Student: How does a small binder grip a surface that mixes acidic and basic side chains with patches of alanine and glycine? That is the problem on this bacterial RidA family protein, and we start from a 64-residue minibinder.

Target: MSIDVIIPEEDRKTYESWHFAPAVRHAGLVCLSGVIGTGDTPLEEFRNAWAKVGRVLAEAGLGYGDIIDTTLYLVGLREHAADMSRAKDEVIAAPYPASTWIGVSELIRPGARAEIKVMARVPAKQG

Starting binder: NNSANSPFLVNVYAIVKDGDEVVYRLKYRLPRKDKKIIAEVVRYIRRGFKKRYGPDYTAEIIIR

Predicted complex (target, then binder):
Amino acid sequence: MSIDVIIPEEDRKTYESWHFAPAVRHAGLVCLSGVIGTGDTPLEEFRNAWAKVGRVLAEAGLGYGDIIDTTLYLVGLREHAADMSRAKDEVIAAPYPASTWIGVSELIRPGARAEIKVMARVPAKQG
Amino acid sequence: NNSANSPFLVNVYAIVKDGDEVVYRLKYRLPRKDKKIIAEVVRYIRRGFKKRYGPDYTAEIIIR
Repeated sequence: MSIDVIIPEEDRKTYESWHFAPAVRHAGLVCLSGVIGTGDTPLEEFRNAWAKVGRVLAEAGLGYGDIIDTTLYLVGLREHAADMSRAKDEVIAAPYPASTWIGVSELIRPGARAEIKVMARVPAKQG
Repeated sequence: NNSANSPFLVNVYAIVKDGDEVVYRLKYRLPRKDKKIIAEVVRYIRRGFKKRYGPDYTAEIIIR
């Protein structure tokens, strides 16, 4: 059985070259690869990152309300926490997912300030 | 976090139906200036639900 991968078209070349899926689905769970955004300011970068999360979720037929767990990796954790909290709260509403925030020295993309790691669940179809 | 009409963000609402019955309501907030990501999200909502849930699922999309 092959793994059920979820690949927005703009991520096809990265999938083929860097060998990670934007998301994989198994047993009612959807695990996203970490998402890094871009922007002129930390807030713009984090809003872009959350929008990219939304784009992957949309390809999976899911929305932000289907997220059950987030891990937020931040360079300069305490410096950037307020901007990340604002960006997250613009898209995440109750009931809230499980969450971890952790400071890291760097991310794989130079200059990136945050990477968002997300797990979502697929709603059961009502029988 | 309560801005329905931000100068920086737009809301994309999806009303997902199974036949005539609304089964999901979704909301995305996306950068207003990034027309490409907005168009991608709209297209992916429609494709994602049909691919996952079969041809009887549809999505009505509202951007505001």

Tutor: It has to cover the nonpolar patches without stranding charges away from water or a partner. Every structure and binding outcome here is computed, and none is measured. Each design is made from the best so far, the parent, and compared with it.

Student: What does L9H/Y44R do?

Tutor: It is predicted to weaken binding. In the parent, L9 on the binder's first strand touches target E90, while Y44 on its helix lies against target P8, R55, A58 and E59 and hydrogen bonds to E10 and the E9 backbone. The variant cannot be placed reliably, and neither change can be blamed alone.

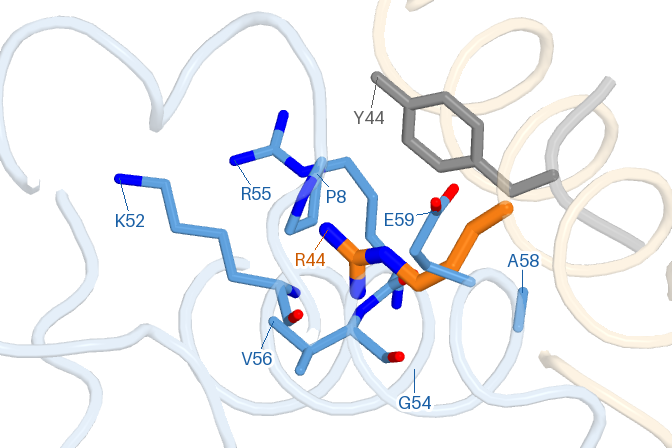
Y44R laid onto the parent's pose near target P8, R55, A58 and E59, with the old side chain gray, the new one orange and target residues blue. Throughout, dashed lines are the polar contacts of just the one model drawn; the text counts only contacts that most of the models share.

Student: And L30V/V41I?

Tutor: Predicted binding weakens again. Binder L30, on the second strand, covers target A51, and helix residue V41 rests on target R55. Both changes keep hydrocarbon side chains, so shape may matter at one or both sites, but there is no trustworthy pose to show how.

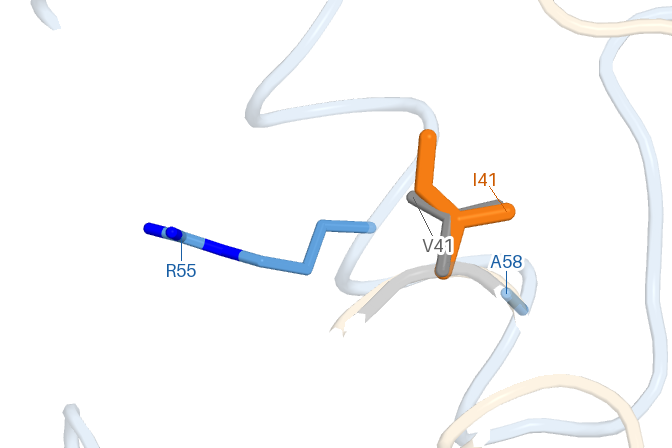
V41I laid onto the parent's pose beside target R55 and A58.

Student: What about Y24R, on the second strand?

Tutor: That is predicted to strengthen binding greatly, and it becomes the parent. The tyrosine leans on target P123, whereas arginine forms a salt bridge with target D66. The charge pair probably outweighs having target R121 nearby, as well as the loss of binder R29's hydrogen bond to the target E90 backbone and binder I37's contact with target R55.

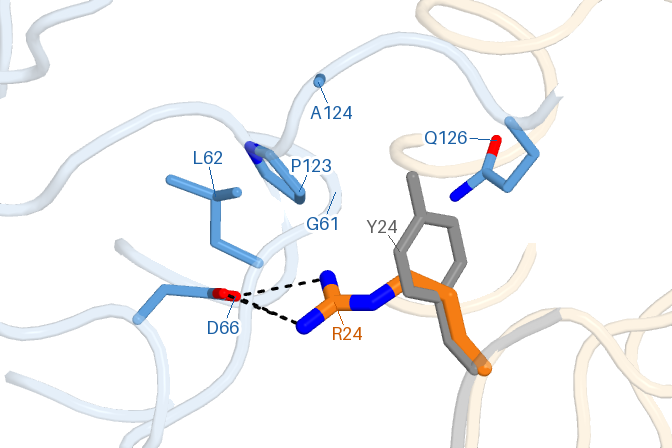
Y24R with target D66, P123 and A124.

Student: What happens with V41D?

Tutor: Binding is predicted to weaken sharply. Valine sits against target R55, so an aspartate might seem a natural partner, yet the variant has no dependable pose. Arginine also has a hydrocarbon stem, and I infer that this spot suits nonpolar packing better than a carboxylate that must shed water.

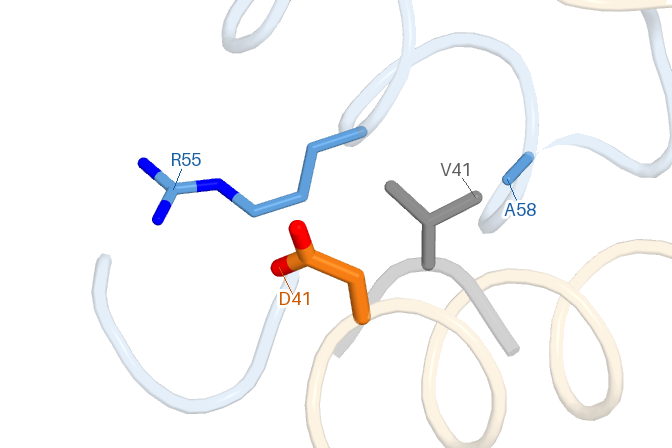
V41D superimposed on the parent's pose, with target R55 and A58.

Student: How does R29N fare?

Tutor: It weakens predicted binding. The parent's strand arginine only grazes target Y64, E90 and V91, while asparagine settles against V91. Binder N1 gains a hydrogen bond to the target D89 backbone, and binder N2 leaves target E90. These exchanges do not clearly explain the decline.

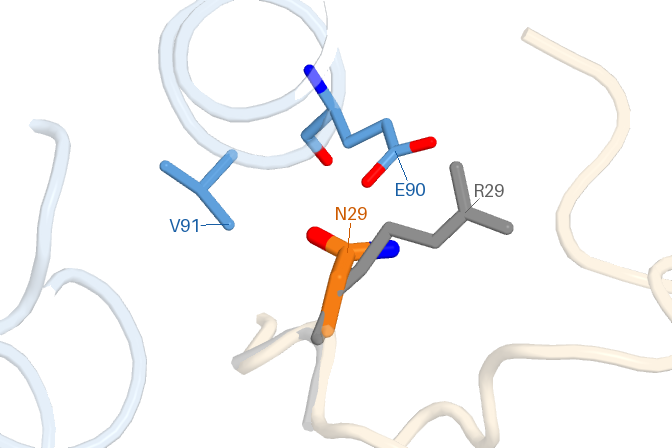
R29N beside target E90 and V91.

Student: And Y44W?

Tutor: A large weakening of binding is predicted. Tryptophan still covers target P8, R55, A58 and E59 and touches E9 and E10, but tyrosine's hydrogen bonds to those two are gone. The larger ring may fit poorly against this acidic patch, though this design cannot separate bulk from lost bonds.

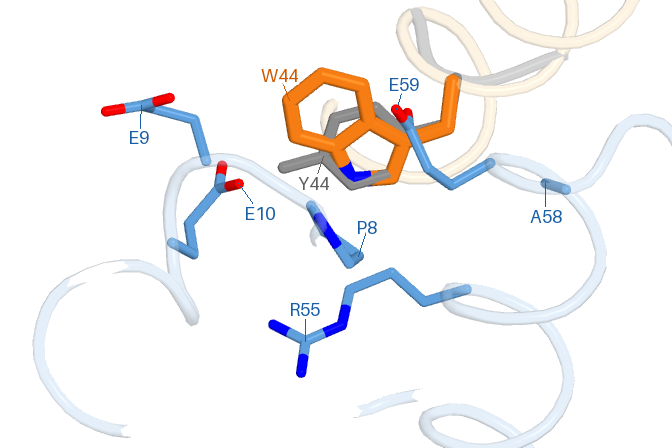
Y44W among target P8, E9, E10, R55, A58 and E59.

Student: What does L26Y bring?

Tutor: Predicted binding is about the same, so the parent stays. Leucine on the second strand hardly reaches target L62 and G63, and tyrosine lies against both. Binder R24 and R52 gain hydrogen bonds to the target backbone, but R24 loses its bridge to target D66, so gains and losses may cancel.

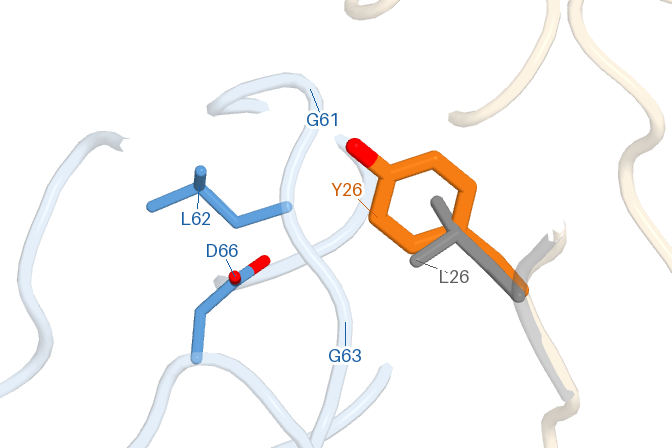
L26Y near target G61, L62, G63 and D66.

Student: And the combination L26Y/E40N?

Tutor: This pair is predicted to weaken binding severely. Y26 makes the same contacts as before. On the binder helix, E40 has a salt bridge with target R55 despite lying near target E10, and asparagine trades that for a hydrogen bond to E10. Since L26Y alone is neutral, E40N is implicated, at least in this combination, probably through the lost bridge.

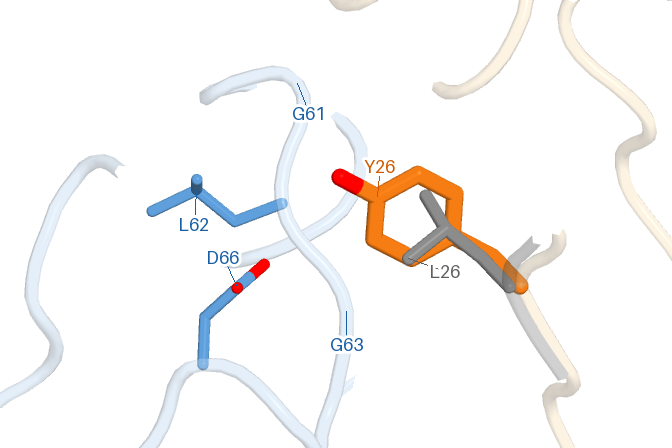
The L26Y change of L26Y/E40N, with target L62, G63 and D66.

Student: What about Y53T?

Tutor: It leaves predicted binding essentially unchanged and is not kept. Neither side chain at this helix position holds a steady contact with the target, although a few contacts shift elsewhere.

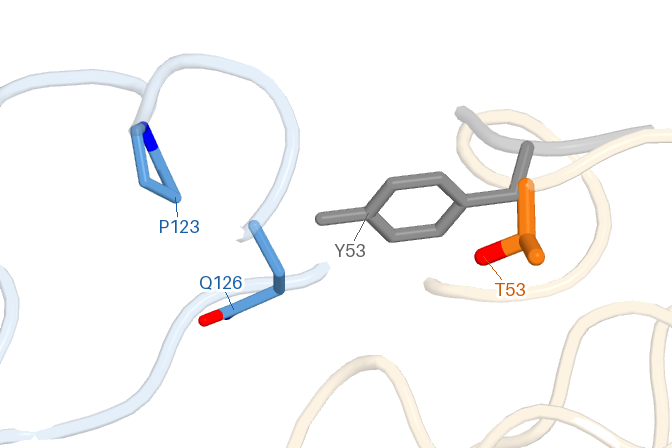
Y53T with target P123 and Q126.

Student: And N2S, near the binder's amino terminus?

Tutor: Again no real difference in binding is predicted. The loop asparagine touches target E90 and serine makes no lasting contact, which suggests that this touch is worth little.

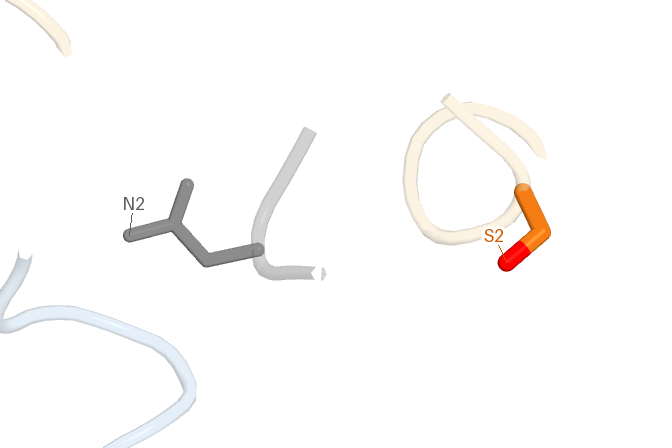
N2S with the old binder laid onto the new pose and no target residue close enough to draw.

Student: What does I45L do?

Tutor: The prediction is weaker binding. Both isomers merely brush target A58, so the direct contacts offer no explanation. Moving the side chain's branch might alter how the binder helix sits, but that is conjecture.

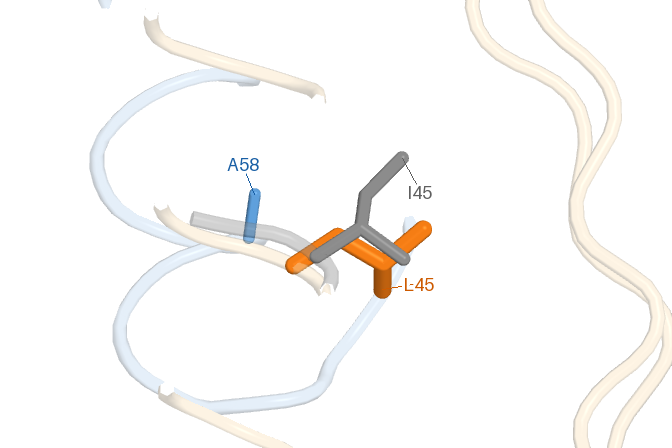
I45L beside target A58.

Student: How about I45A/R52L?

Tutor: Together they are predicted to strengthen binding, and both pass into the new parent. Position 45 still only skims target A58. Binder R52 touches target V122 and hydrogen bonds to the P123 backbone; leucine gives up that bond and nestles against target R25, G61 and V122. A neutral side chain plausibly suits a partly nonpolar patch beside an arginine, but neither change is tested alone.

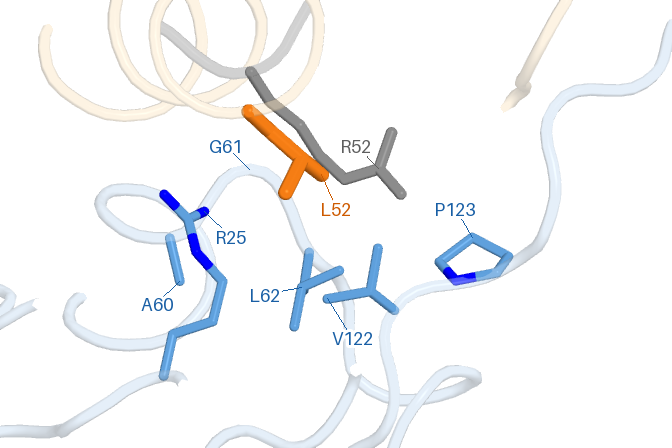
R52L among target R25, G61, V122 and P123.

Student: And K33R, in a binder loop?

Tutor: Predicted binding holds level, and lysine stays. Its salt bridge with target E44 disappears with arginine, which finds no steady partner. Binder K51 meanwhile gains a bridge to target E59, perhaps compensating.

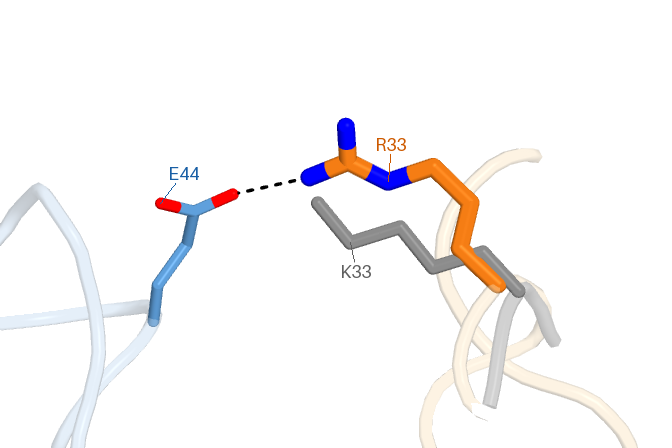
K33R near target E44.

Student: What happens with Y44A?

Tutor: It is predicted to strengthen binding and is carried forward. The parent's tyrosine spreads over target P8, E9, E10, R55, A58 and E59, hydrogen bonding to E9 and E10. Alanine keeps only A58 and E59. Binder R43 switches its salt bridge from target E9 to E10, and binder P31 meets target R47.

So the tyrosine's hydrogen bonds are dispensable here. A small residue may let the helix seat better, which would also fit the poor showing of tryptophan and of the pair containing Y44R.

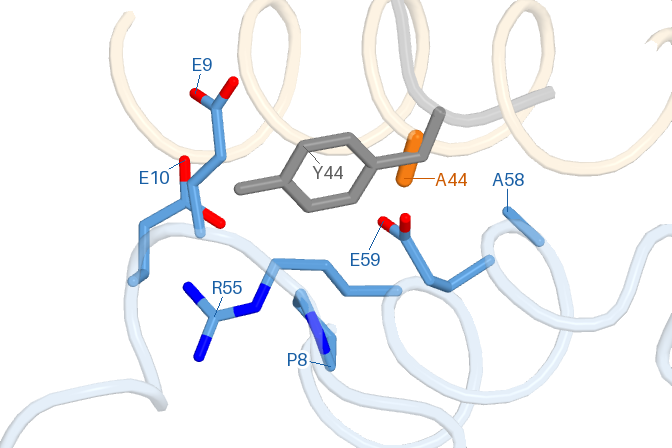
Y44A with target E9, E10, R55, A58 and E59.

Student: What of F8Q/L52M?

Tutor: There is no appreciable shift in predicted binding, and neither is kept. Binder F8, in a loop, scarcely meets target R47, whereas glutamine hydrogen bonds to it. Methionine rests on target G61 just as leucine does. The new bond may do little more than replace one to water.

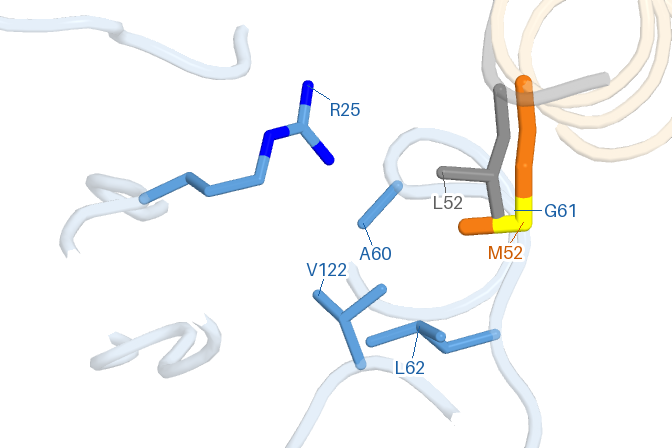
L52M near target R25, G61 and V122.

Student: And L9F?

Tutor: Binding is expected to stay about the same. Phenylalanine keeps leucine's contact with target E90 and adds target R47, but binder P31 loses that same arginine and binder Y28 loses packing against target L62. Contact seems to be redistributed with no net gain.

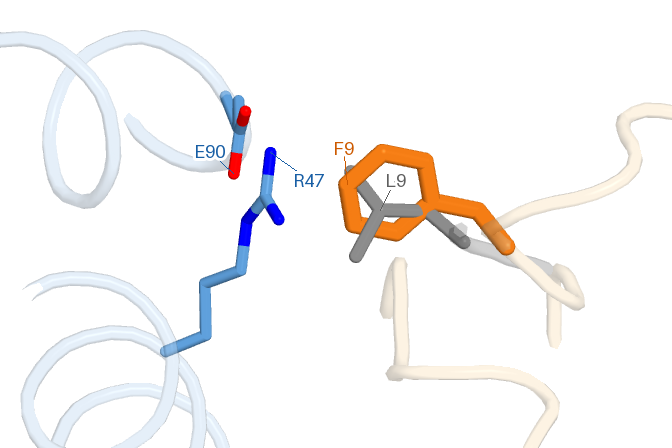
L9F with target R47 and E90.

Student: What does F8S do?

Tutor: It makes little difference to predicted binding. Serine, like phenylalanine, is only just in reach of target R47, so the ring appears unnecessary for the interface.

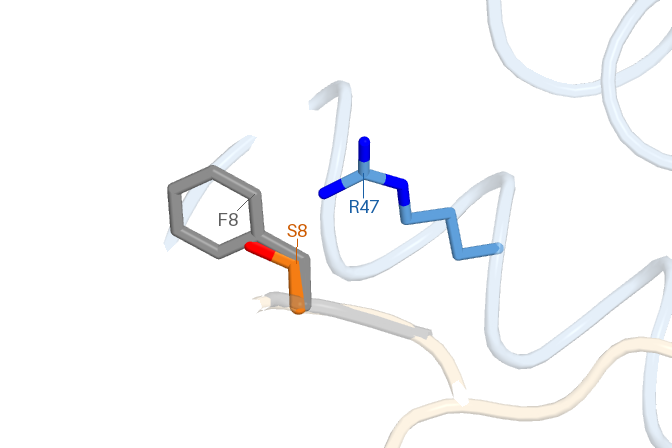
F8S beside target R47.

Student: How does K51R compare?

Tutor: It roughly ties with the parent in predicted binding. The helix lysine pairs with target D4 while lying near the like charge of target R25. Arginine instead touches target I6 and engages target E59 through a salt bridge and a backbone hydrogen bond. One acidic partner apparently serves as well as the other.

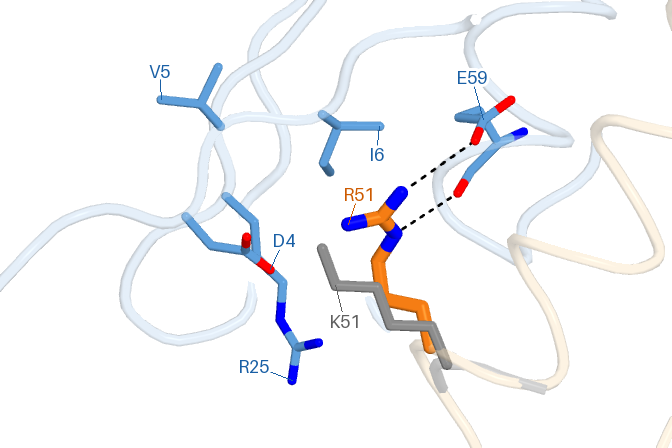
K51R among target D4, I6, R25 and E59.

Student: And L9Y/L52I?

Tutor: That design is predicted to weaken binding, so the parent stands. Where binder L9 simply touches target E90, tyrosine contacts and hydrogen bonds to target R47 and E90. Isoleucine at 52 extends leucine's contact with target G61 to L62 and V122. The added contacts do not account for the loss, and the two changes cannot be separated.

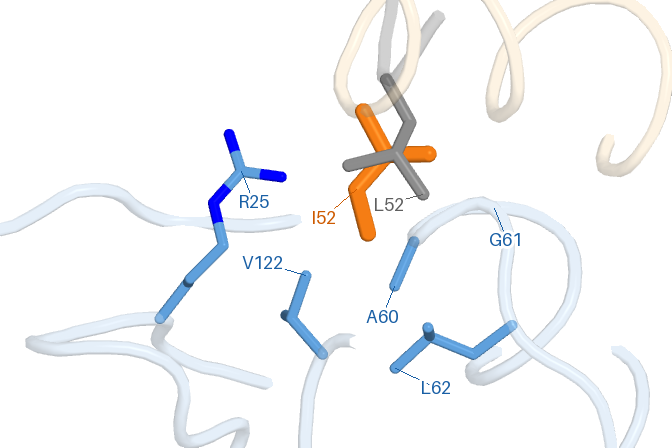
L52I with target G61, L62 and V122.

Student: Which design is best overall?

Tutor: The one carrying Y24R/Y44A/I45A/R52L, which is predicted to bind far more strongly than the start and has a confidently modelled interface.

Final binder: NNSANSPFLVNVYAIVKDGDEVVRRLKYRLPRKDKKIIAEVVRAARRGFKKLYGPDYTAEIIIR

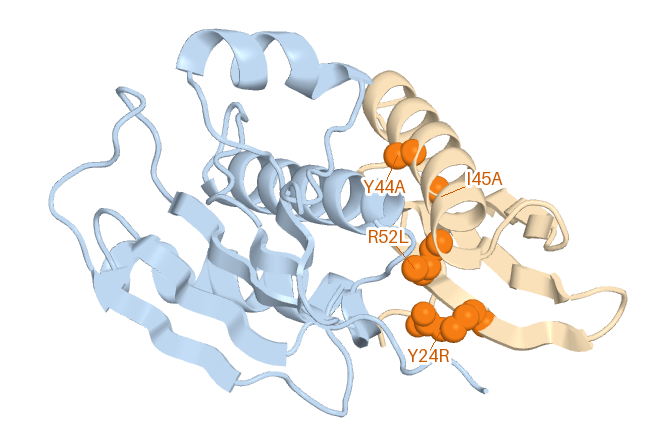
The final complex, with the target pale blue, the binder pale orange and the side chains of Y24R/Y44A/I45A/R52L as orange spheres.

Student: So what does this target want from a binder?

Tutor: The predictions favor a nonpolar center bordered by matched charges. On the binder's second strand, Y28 covers target A58 and L62 through Y64 and hydrogen bonds to the L62 backbone, though it is never varied. Binder L30 and I37 cover target A51, and binder V41 lies against target R55. Around them, the favored charges are arginine at 24 for target D66 and glutamate at 40 for target R55, while binder R43, R47 and K51 meet target D4, E9, E10 and E59.

Along the helix, the predictions prefer alanine at 44, facing target A58 and E59, and alanine at 45 together with leucine at 52, which lies on target G61. They disfavor tryptophan at 44, aspartate at 41, leucine at 45, asparagine at 29 and, at least alongside L26Y, removing the charge at 40. Binder positions 2, 8, 33 and 53 tolerate the changes tried. Extra contacts alone are a poor guide to predicted binding here, where side chain size and the placement of charge seem to matter more.